Mutating a minibinder against prolyl aminopeptidase

The target, prolyl aminopeptidase: MEAATGTTTVTVTVPDEERGGAAGTGPVRLFCTDHGGDGPPLLLLHGLAGHCGEWEALAARFAATHRVIAFDARGSGQSTRRPGDVTRAAHVRDVRAVAHRFGLAGEDTVLVGQSMGGLTALLTAAAHPEVCRALVLIEAGPGGPAPELPEQIGSWLDSWPVPFPDVEAAEAFFGGGPAGRAWAAGLAPGPGGLHPRVDRDVMVASVRENAHHDYWDAWDRVRCPALVLRGESGTMKPDEADRMRARHPATRIAVIPGAGHDAHLDNTPAVYEEMAHYLRDPRQ

The starting binder, 65 residues long: MDEERLAYLMREYAETVRLMPVLVPIYMKYLERGRFTDERKRRYVRQQRSLISRAEKILEEIERV

Here is the predicted structure of the unmutated complex.
């Protein structure tokens, strides 16, 4: 008999302010997915301009052993499109609000983040060192000043042929395969085809802090063990991962074969295997 | 020679060039559906020119590695 263990959706509402984002906004609504399960919690954070649907395949693999929660970051997916506060601090508060809403103890919770979602996970663990059991960082780290990043993000989003005429066009644009399908699934039906669920200017503003800042001081405050997953052809440099381990010896590094920056999509089975192995005993 | 940097640039070049022909069938669908406005045409030209410029810049960076 097919089990009706279903993914459920919940909206979490958080206060908002004007910090680099839209003026005159109301509270931020966060679209959350609860994949169920009775095991230790995994809280999954997607990267810039992404959506929580990217985690579907990984969540399905973990559902038998973990409780899996994901959500759309502010400014993305089905969450509030134009938040007033686009700072990383606001994203950290969102993680805490979501964790609280789902009754996650924190000390049993594993934070899993890809790219900018990994940075948010890192910052959350740094600000609340007693509550995070472990970090899994996919193509993510403390970074360095990236002064060209805001312009690069704007140019990237400007390059999207919007509205996409159909899902096949979107999948091809995003490179096909699992990553292409996941990125296309993040688009919304509308007049003339499929439309982005992100606002270009909100996404650019969301990385403005990164232009002049790194987060190595926050990394020094992380107390929990960490797993760093690099894509074989990803953008995270080996030197950054090595430096993370040097400053935080409870860091383990693995390279995901056949995967780029979207490693959680490019090779979900390998990401699952590395995480499952690690999560049996993260402190070892 | 920085082999990691070179490999990164070569992949970025390949992705940039890949998008040039990928845009063609996408914009052909707009045309076939009667939605290929003057603004759509200008956007297509602008996007293709942007990709060409980016590909040339990447090649210049490869030469400097």
């Amino acid at each position: 008999m097919e089990a009706a263990t279903g993914t459920t959706t919940v909206t979490v509402t958080v206060p908002d302010e004007e910090r680099g984002g839209a003026a005159g906004t109301g509270p931020v609504r966060l679209f959350c997915t609860d994949h169920g399960g009775d095991g230790p919690p995994l809280l999954l954070l997607h990267g810039l301009a992404g959506h929580c649907g990217e985690w579907e395949a990984l969540a399905a693999r973990f559902a038998a052993t973990h409780r899996v929660i994901a959500f759309d970051a502010r400014g993305s997916g089905q969450s509030t499109r134009r938040p007033g506060d686009v700072t990383r601090a606001a994203h950290v508060r969102d993680v805490r609000a979501v964790a609280h809403r789902f009754g996650l103890a924190g000390e049993d919770t594993v934070l899993v983040g890809q790219s900018m979602g990994g940075l948010t996970a890192l910052l959350t663990a740094a600000a609340h060192p007693e509550v995070c059991r472990a970090l899994v960082l996919i193509e993510a780290g403390p970074g360095g000043p990236a002064p060209e990043l805001p312009e690069q993000i704007g140019s990237w989003l400007d390059s999207w042929p919007v509205p996409f005429p159909d899902v096949e066009a979107a999948e091809a644009f995003f490179g096909g395969g699992p990553a292409g399908r996941a990125w296309a699934a993040g688009l919304a039906p509308g007049p003339g085809g499929l439309h982005p669920r992100v606002d270009r200017d909100v996404m650019v503003a969301s990385v403005r802090e990164n232009a002049h800042h790194d987060y190595w001081d926050a990394w020094d405050r992380v107390r929990c063990p960490a797993l760093v997953l690099r894509g074989e052809s990803g953008t995270m440099k080996p030197d950054e991962a090595d430096r993370m381990r040097a400053r935080h010896p409870a860091t383990r590094i693995a390279v995901i074969p056949g995967a780029g920056h979207d490693a959680h999509l490019d090779n979900t089975p390998a990401v699952y295997e590395e995480m499952a192995h690690y999560l049996r005993d993260p402190r070892q | 020679m920085d082999e990691e940097r070179l490999a990164y640039l070569m992949r970025e070049y390949a992705e940039t060039v890949r998008l040039m022909p990928v845009l063609v069938p996408i914009y052909m669908k707009y045309l076939e559906r009667g939605r290929f406005t003057d603004e759509r045409k200008r956007r297509y030209v602008r996007q293709q020119r942007s990709l060409i410029s980016r590909a040339e810049k990447i090649l210049e960076e490869i030469e400097r590695v």

The site centers on a proline-rich target loop, W160 to D166, and the helical residues flanking it, including D158, S159, A172 and F173. The binder's first helix lies along this stretch and also touches target S233, while its second helix meets the target from D158 to V162. All structures and binding outcomes here come from computation, and none has been measured. Each design is built from the best one so far, the incumbent, and compared with it. Mutations always refer to the binder.

1. With Y27S, predicted binding comes out weaker than for the starting design. Y27, in the first helix, rests against target P161, whereas serine makes no lasting contact. Aromatic rings sit well against proline, so the likely cost is the loss of that nonpolar surface. The starting design remains the incumbent.

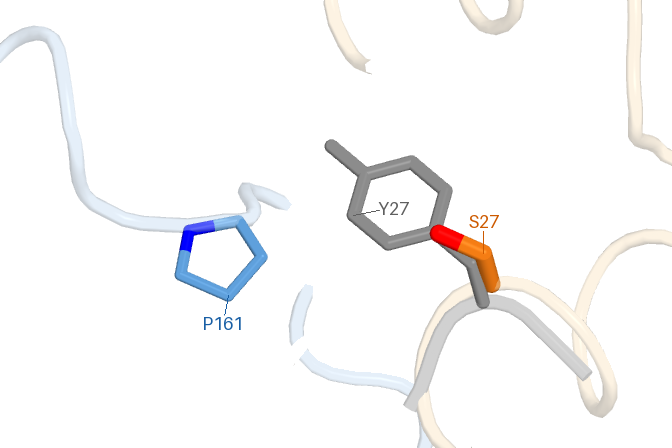
Y27S beside target P161, with the old side chain in gray, the new one in orange and target residues in blue. Each close-up shows one of several predicted models, with close polar atoms joined by dashes; the description keeps to bonds found in a majority of the models.

2. After Y30Q, the modelled affinity is far lower. Y30, also in the first helix, hydrogen bonds to the backbone of target P161 and P163 and lies against P163 and P165. Glutamine keeps only the bond to P163, and binder R40 loses its bond to the target's V162 backbone. A new contact between binder V22 and target F173 evidently cannot compensate, and the mutation is dropped.

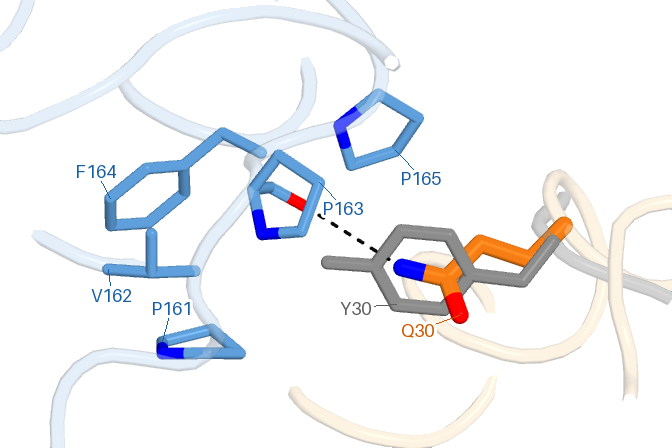
Y30Q with the target loop from P161 to P165.

3. If R35M is made, the binder is expected to bind better. R35, in the loop between the binder's helices, only grazes target G192. Methionine settles against both G192 and P163, and binder R33 gains contact with target P165, although Y27 slips off P161. A flexible nonpolar chain plausibly suits this glycine and proline surface better than a charged one. This design becomes the incumbent.

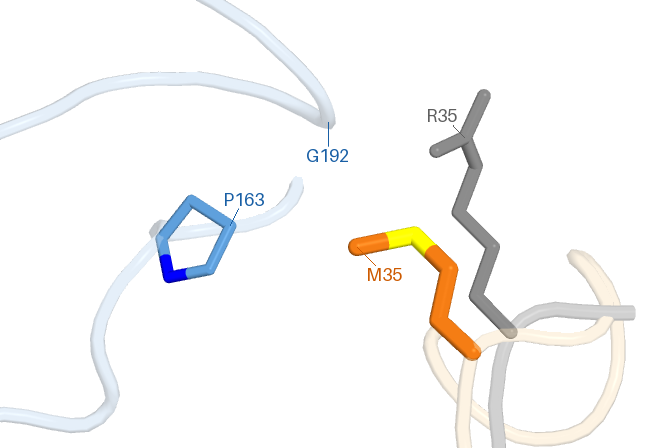
R35M near target P163 and G192.

4. With Y30F, the binder holds the target much less firmly in the model. Phenylalanine still lies against target P163 and P165, but without the hydroxyl it makes no bonds to the P161 and P163 backbone, and it also loses its packing against P161. Binder Y27 returns to P161, while R40 again lets go of V162. Taken with Y30Q, this suggests that the position needs ring and hydroxyl together. Y30 stays.

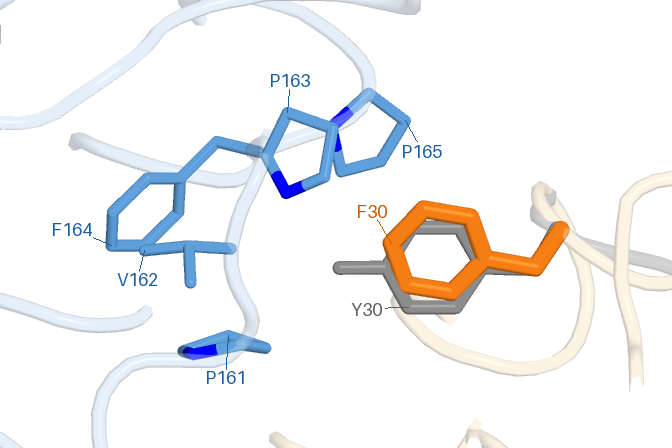
Y30F with target residues P161 to P165.

5. The pair R43K and R49K probably gives a better binder, according to the prediction. Both sit in the second helix. In the incumbent, R43 hydrogen bonds to the backbone of target D158, and K43 reaches that of W160 as well, as the starting arginine once did. Position 49 stays clear of the target with either residue. Lysine may fit these backbone carbonyls more readily, but neither mutation is tested alone. Both carry forward.

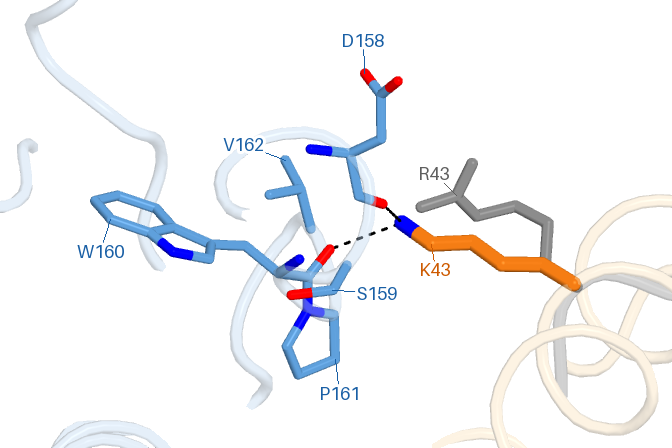
R43K beside target D158 to V162.

6. With R18D and Y30R, predicted binding weakens sharply. In the incumbent, R18 of the first helix hydrogen bonds to the backbone of target A172 and F173, and Y30 grips the proline-rich loop. The variant cannot be placed reliably on the target, so its contacts cannot be read. Aspartate is a poor partner for backbone carbonyls and arginine lacks tyrosine's ring, so either could contribute. Neither is kept.

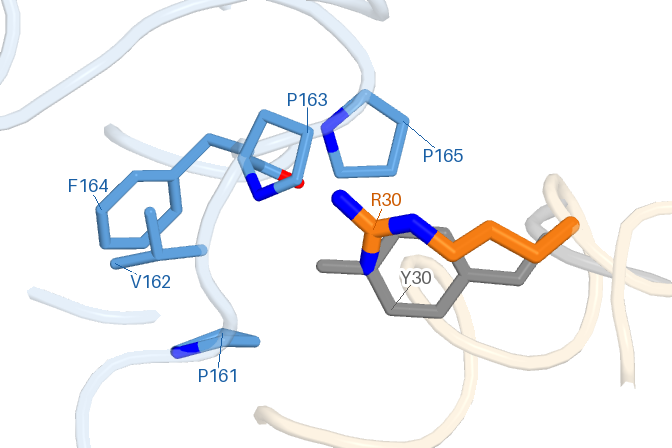
Y30R, with the variant laid onto the earlier design's pose, beside target P161 to P165.

7. With M20I, Q47T and E61Q, computed binding comes out stronger than for the incumbent. Positions 20 and 61 have no persistent target contact before or after. T47, in the second helix, still touches target S159 but gives up glutamine's hydrogen bond to its backbone, while binder L23 gains contact with target P161. A slightly better seating of the helices is possible, but the contacts do not single out a cause. All three mutations enter the incumbent.

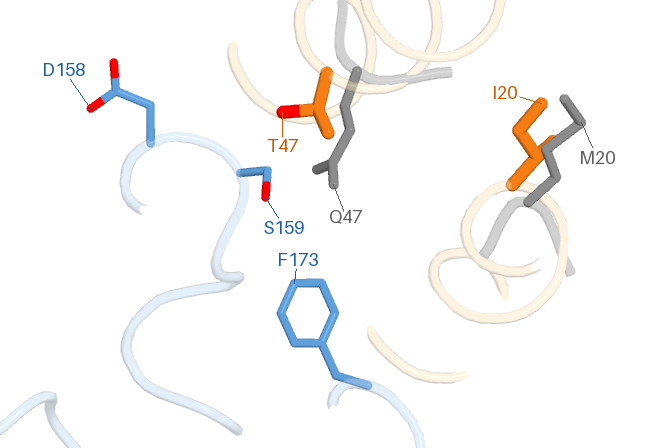
Q47T and M20I, with target D158, S159 and F173.

8. After E4M and R18H, the predicted affinity is lower. Near the binder's N-terminus, M4 keeps the contact that E4 makes with target P238 and removes a negative charge close to D239. Histidine at 18, however, loses the bonds to target A172 and F173, and binder L23 leaves P161. The lost bonds look like the more probable cause, though this pair cannot establish it. The incumbent stands.

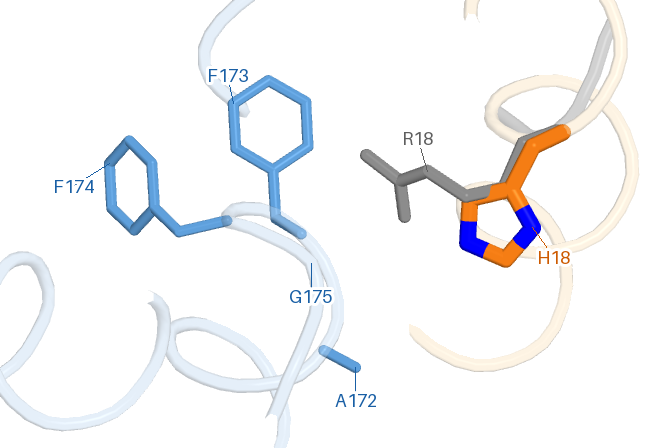
R18H beside target A172, F173, F174 and G175.

9. If L23M, K29R and T47Y are made, the binder is predicted to bind worse. M23 touches target P161 and F173 as leucine does, and Y47 still meets S159. K29, in the first helix, forms salt bridges with target D166 and E168, whereas R29 keeps only the bridge to D166 and lies less closely against that residue. Binder Y27 loses P161 while M35 picks up P163. The reduced charge pairing may matter, but the effects cannot be separated, and the set is discarded.

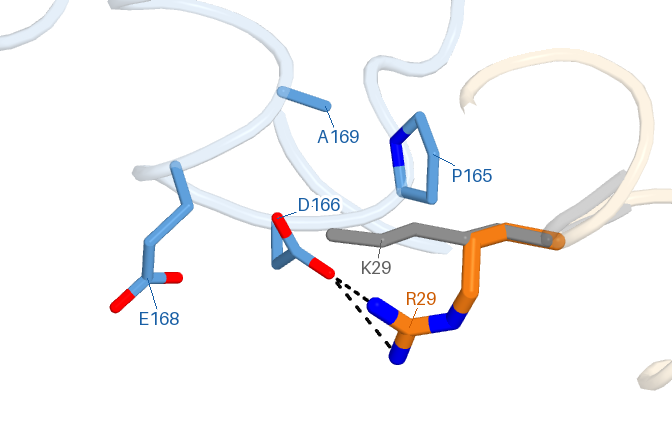
K29R with target P165, D166, E168 and A169.

10. With R18Q, V22I and T47Q, the modelled hold on the target is much less firm. Q18 makes none of arginine's bonds to target A172 and F173. I22 touches A172 as valine does, and Q47 restores the bond to the S159 backbone. Binder E4 and L23 also come away from target P238 and P161, respectively. Position 18 is again a suspect, though the other mutations may add to the drop. None carries forward.

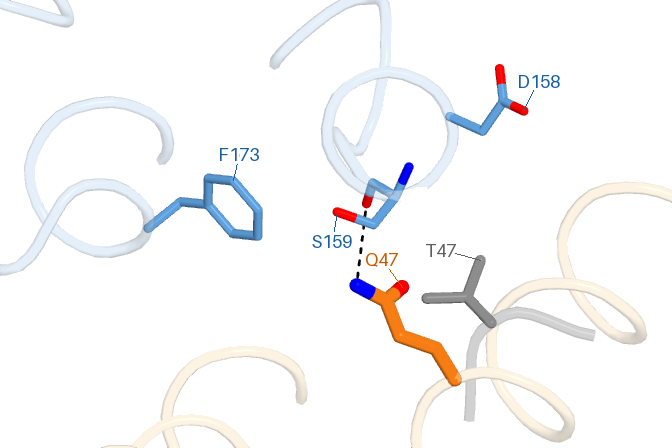
T47Q near target D158, S159 and F173.

11. L23W is probably a much worse binder, going by the model. L23, in the first helix, touches target P161 and F173, and tryptophan reaches S159 too. Around it the contacts rearrange: binder V22 moves from A172 to F173, I26 loses A169, E4 loses P238 and M35 gains P163. The bulky ring seems to shift the helix out of its seat, so touching more of the target is no help here. Leucine stays.

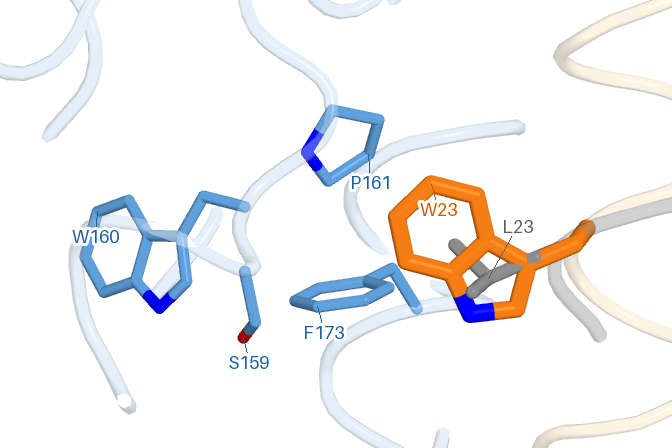
L23W among target S159, W160, P161 and F173.

12. With E4N, predicted binding holds steady. E4 rests against target P238 with its charge close to D239. Asparagine removes that like-charge pairing but only brushes P238. The two effects may cancel, or this edge of the interface may simply matter little. The incumbent keeps E4.

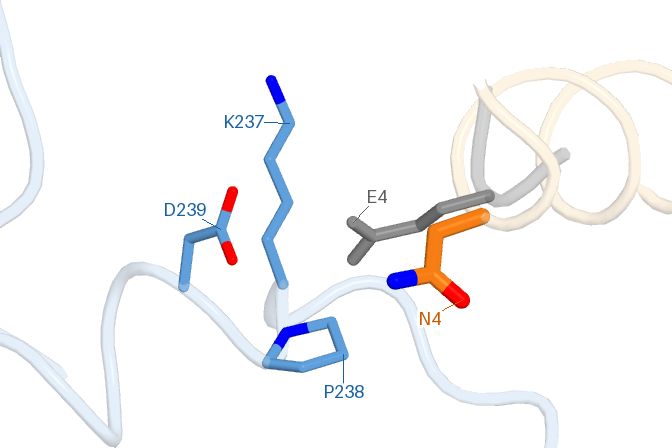
E4N near target K237, P238 and D239.

13. With L23F, computed binding comes out weaker than for the incumbent. Phenylalanine retains leucine's contacts with target P161 and F173, but binder Y27 loses P161 and T47 loses S159. As with tryptophan, an aromatic ring here appears to unsettle the surrounding contacts, and the larger ring does more harm. L23 is retained.

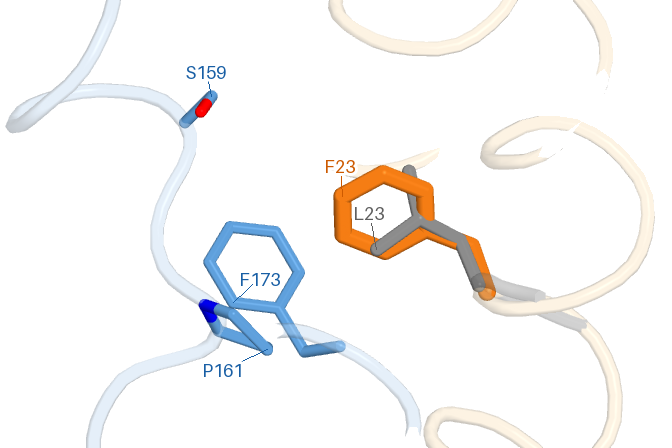
L23F with target S159, P161 and F173.

14. After R18N, the expected affinity is lower. Asparagine loses the bonds to the backbone of target A172 and F173, and binder L23 again leaves P161. This design isolates position 18, and it agrees with the histidine and glutamine variants. Arginine's reach and its positive, hydrogen-donating tip probably suit the carbonyls exposed at the end of the target helix. R18 stays.

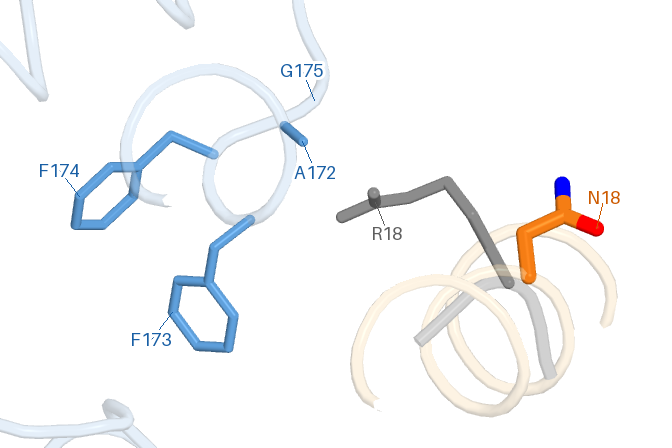
R18N beside target A172 to G175.

15. If Y44F, T47Q and L59I are made, the binder is predicted to bind about equally well. Positions 44 and 59, in the second helix, make no sustained target contact in either form. Q47 regains the bond to the target's S159 backbone, while binder L23 and Y27 both lose P161. Gain and loss may offset each other, and the result cautions against crediting threonine alone for design 7. The incumbent is unchanged.

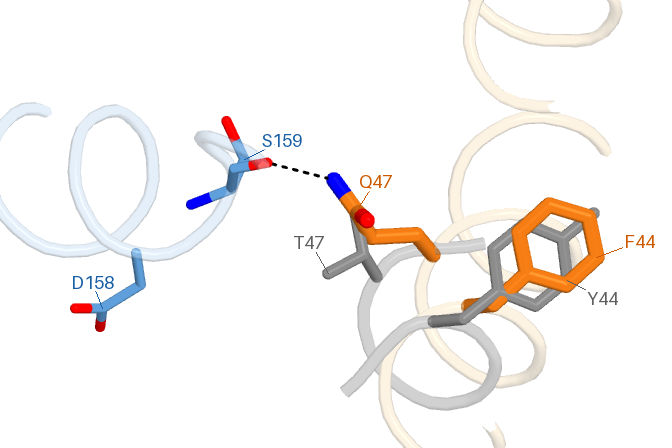
T47Q and Y44F, with target D158 and S159.

16. With R11K and Y27F, the binder holds the target less firmly in the prediction. K11, in the first helix, touches target S233 as arginine does, and F27 still lies against P161. The only contact lost is between binder L23 and P161, which also disappears in the neutral design 15, so the contacts do not really explain the decline. Neither mutation is kept.

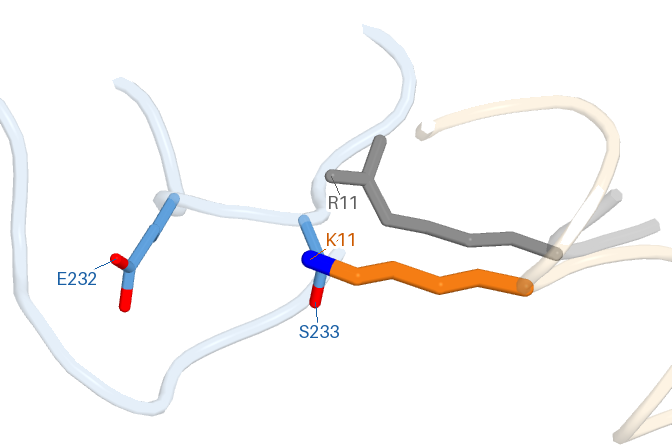
R11K near target E232 and S233.

The best design overall is design 7, which carries M20I, R35M, R43K, Q47T, R49K and E61Q. Its interface is modelled with confidence, and it is predicted to bind far better than the starting design.

Its sequence: MDEERLAYLMREYAETVRLIPVLVPIYMKYLERGMFTDERKRKYVRTQKSLISRAEKILEQIERV

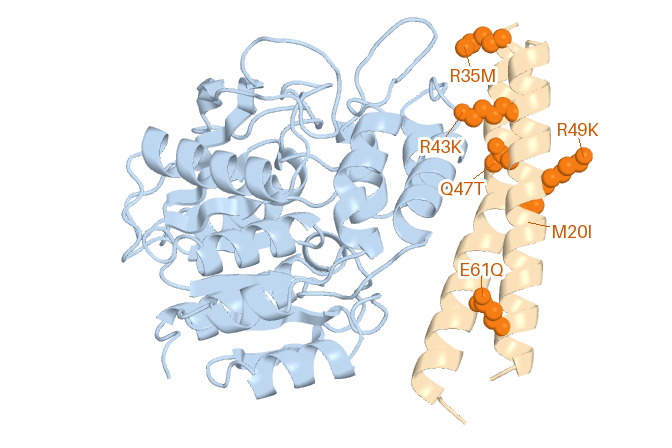
The whole final complex, with the target in pale blue, the binder in pale orange and the side chains that differ from the start as orange spheres.

The predictions favor a binder that covers the target's prolines with rings and nonpolar chains while donating hydrogen bonds to the exposed backbone nearby. The clearest preferences are tyrosine at binder position 30, with both ring and hydroxyl engaging the P161 to P165 loop, arginine at 18 for the backbone of A172 and F173, and leucine at 23 against P161 and F173. Tyrosine at 27 and methionine at 35 are also favored, covering target P161 and G192 respectively.

Around that core, binder L19, V22 and I26 supply nonpolar contact with the target's A169 to F173 helix. K29 and R33 pair with target D166, with K29 also reaching E168, and R40 and K43 bond to the backbone between D158 and V162. These positions are never mutated alone, so their exact needs are less certain. Position 47 appears to accept threonine or glutamine, and position 4 glutamate or asparagine.

What the predictions argue against is removing either the ring or the hydroxyl of Y30, putting shorter polar residues at 18, crowding position 23 with an aromatic ring, or shrinking Y27 to serine.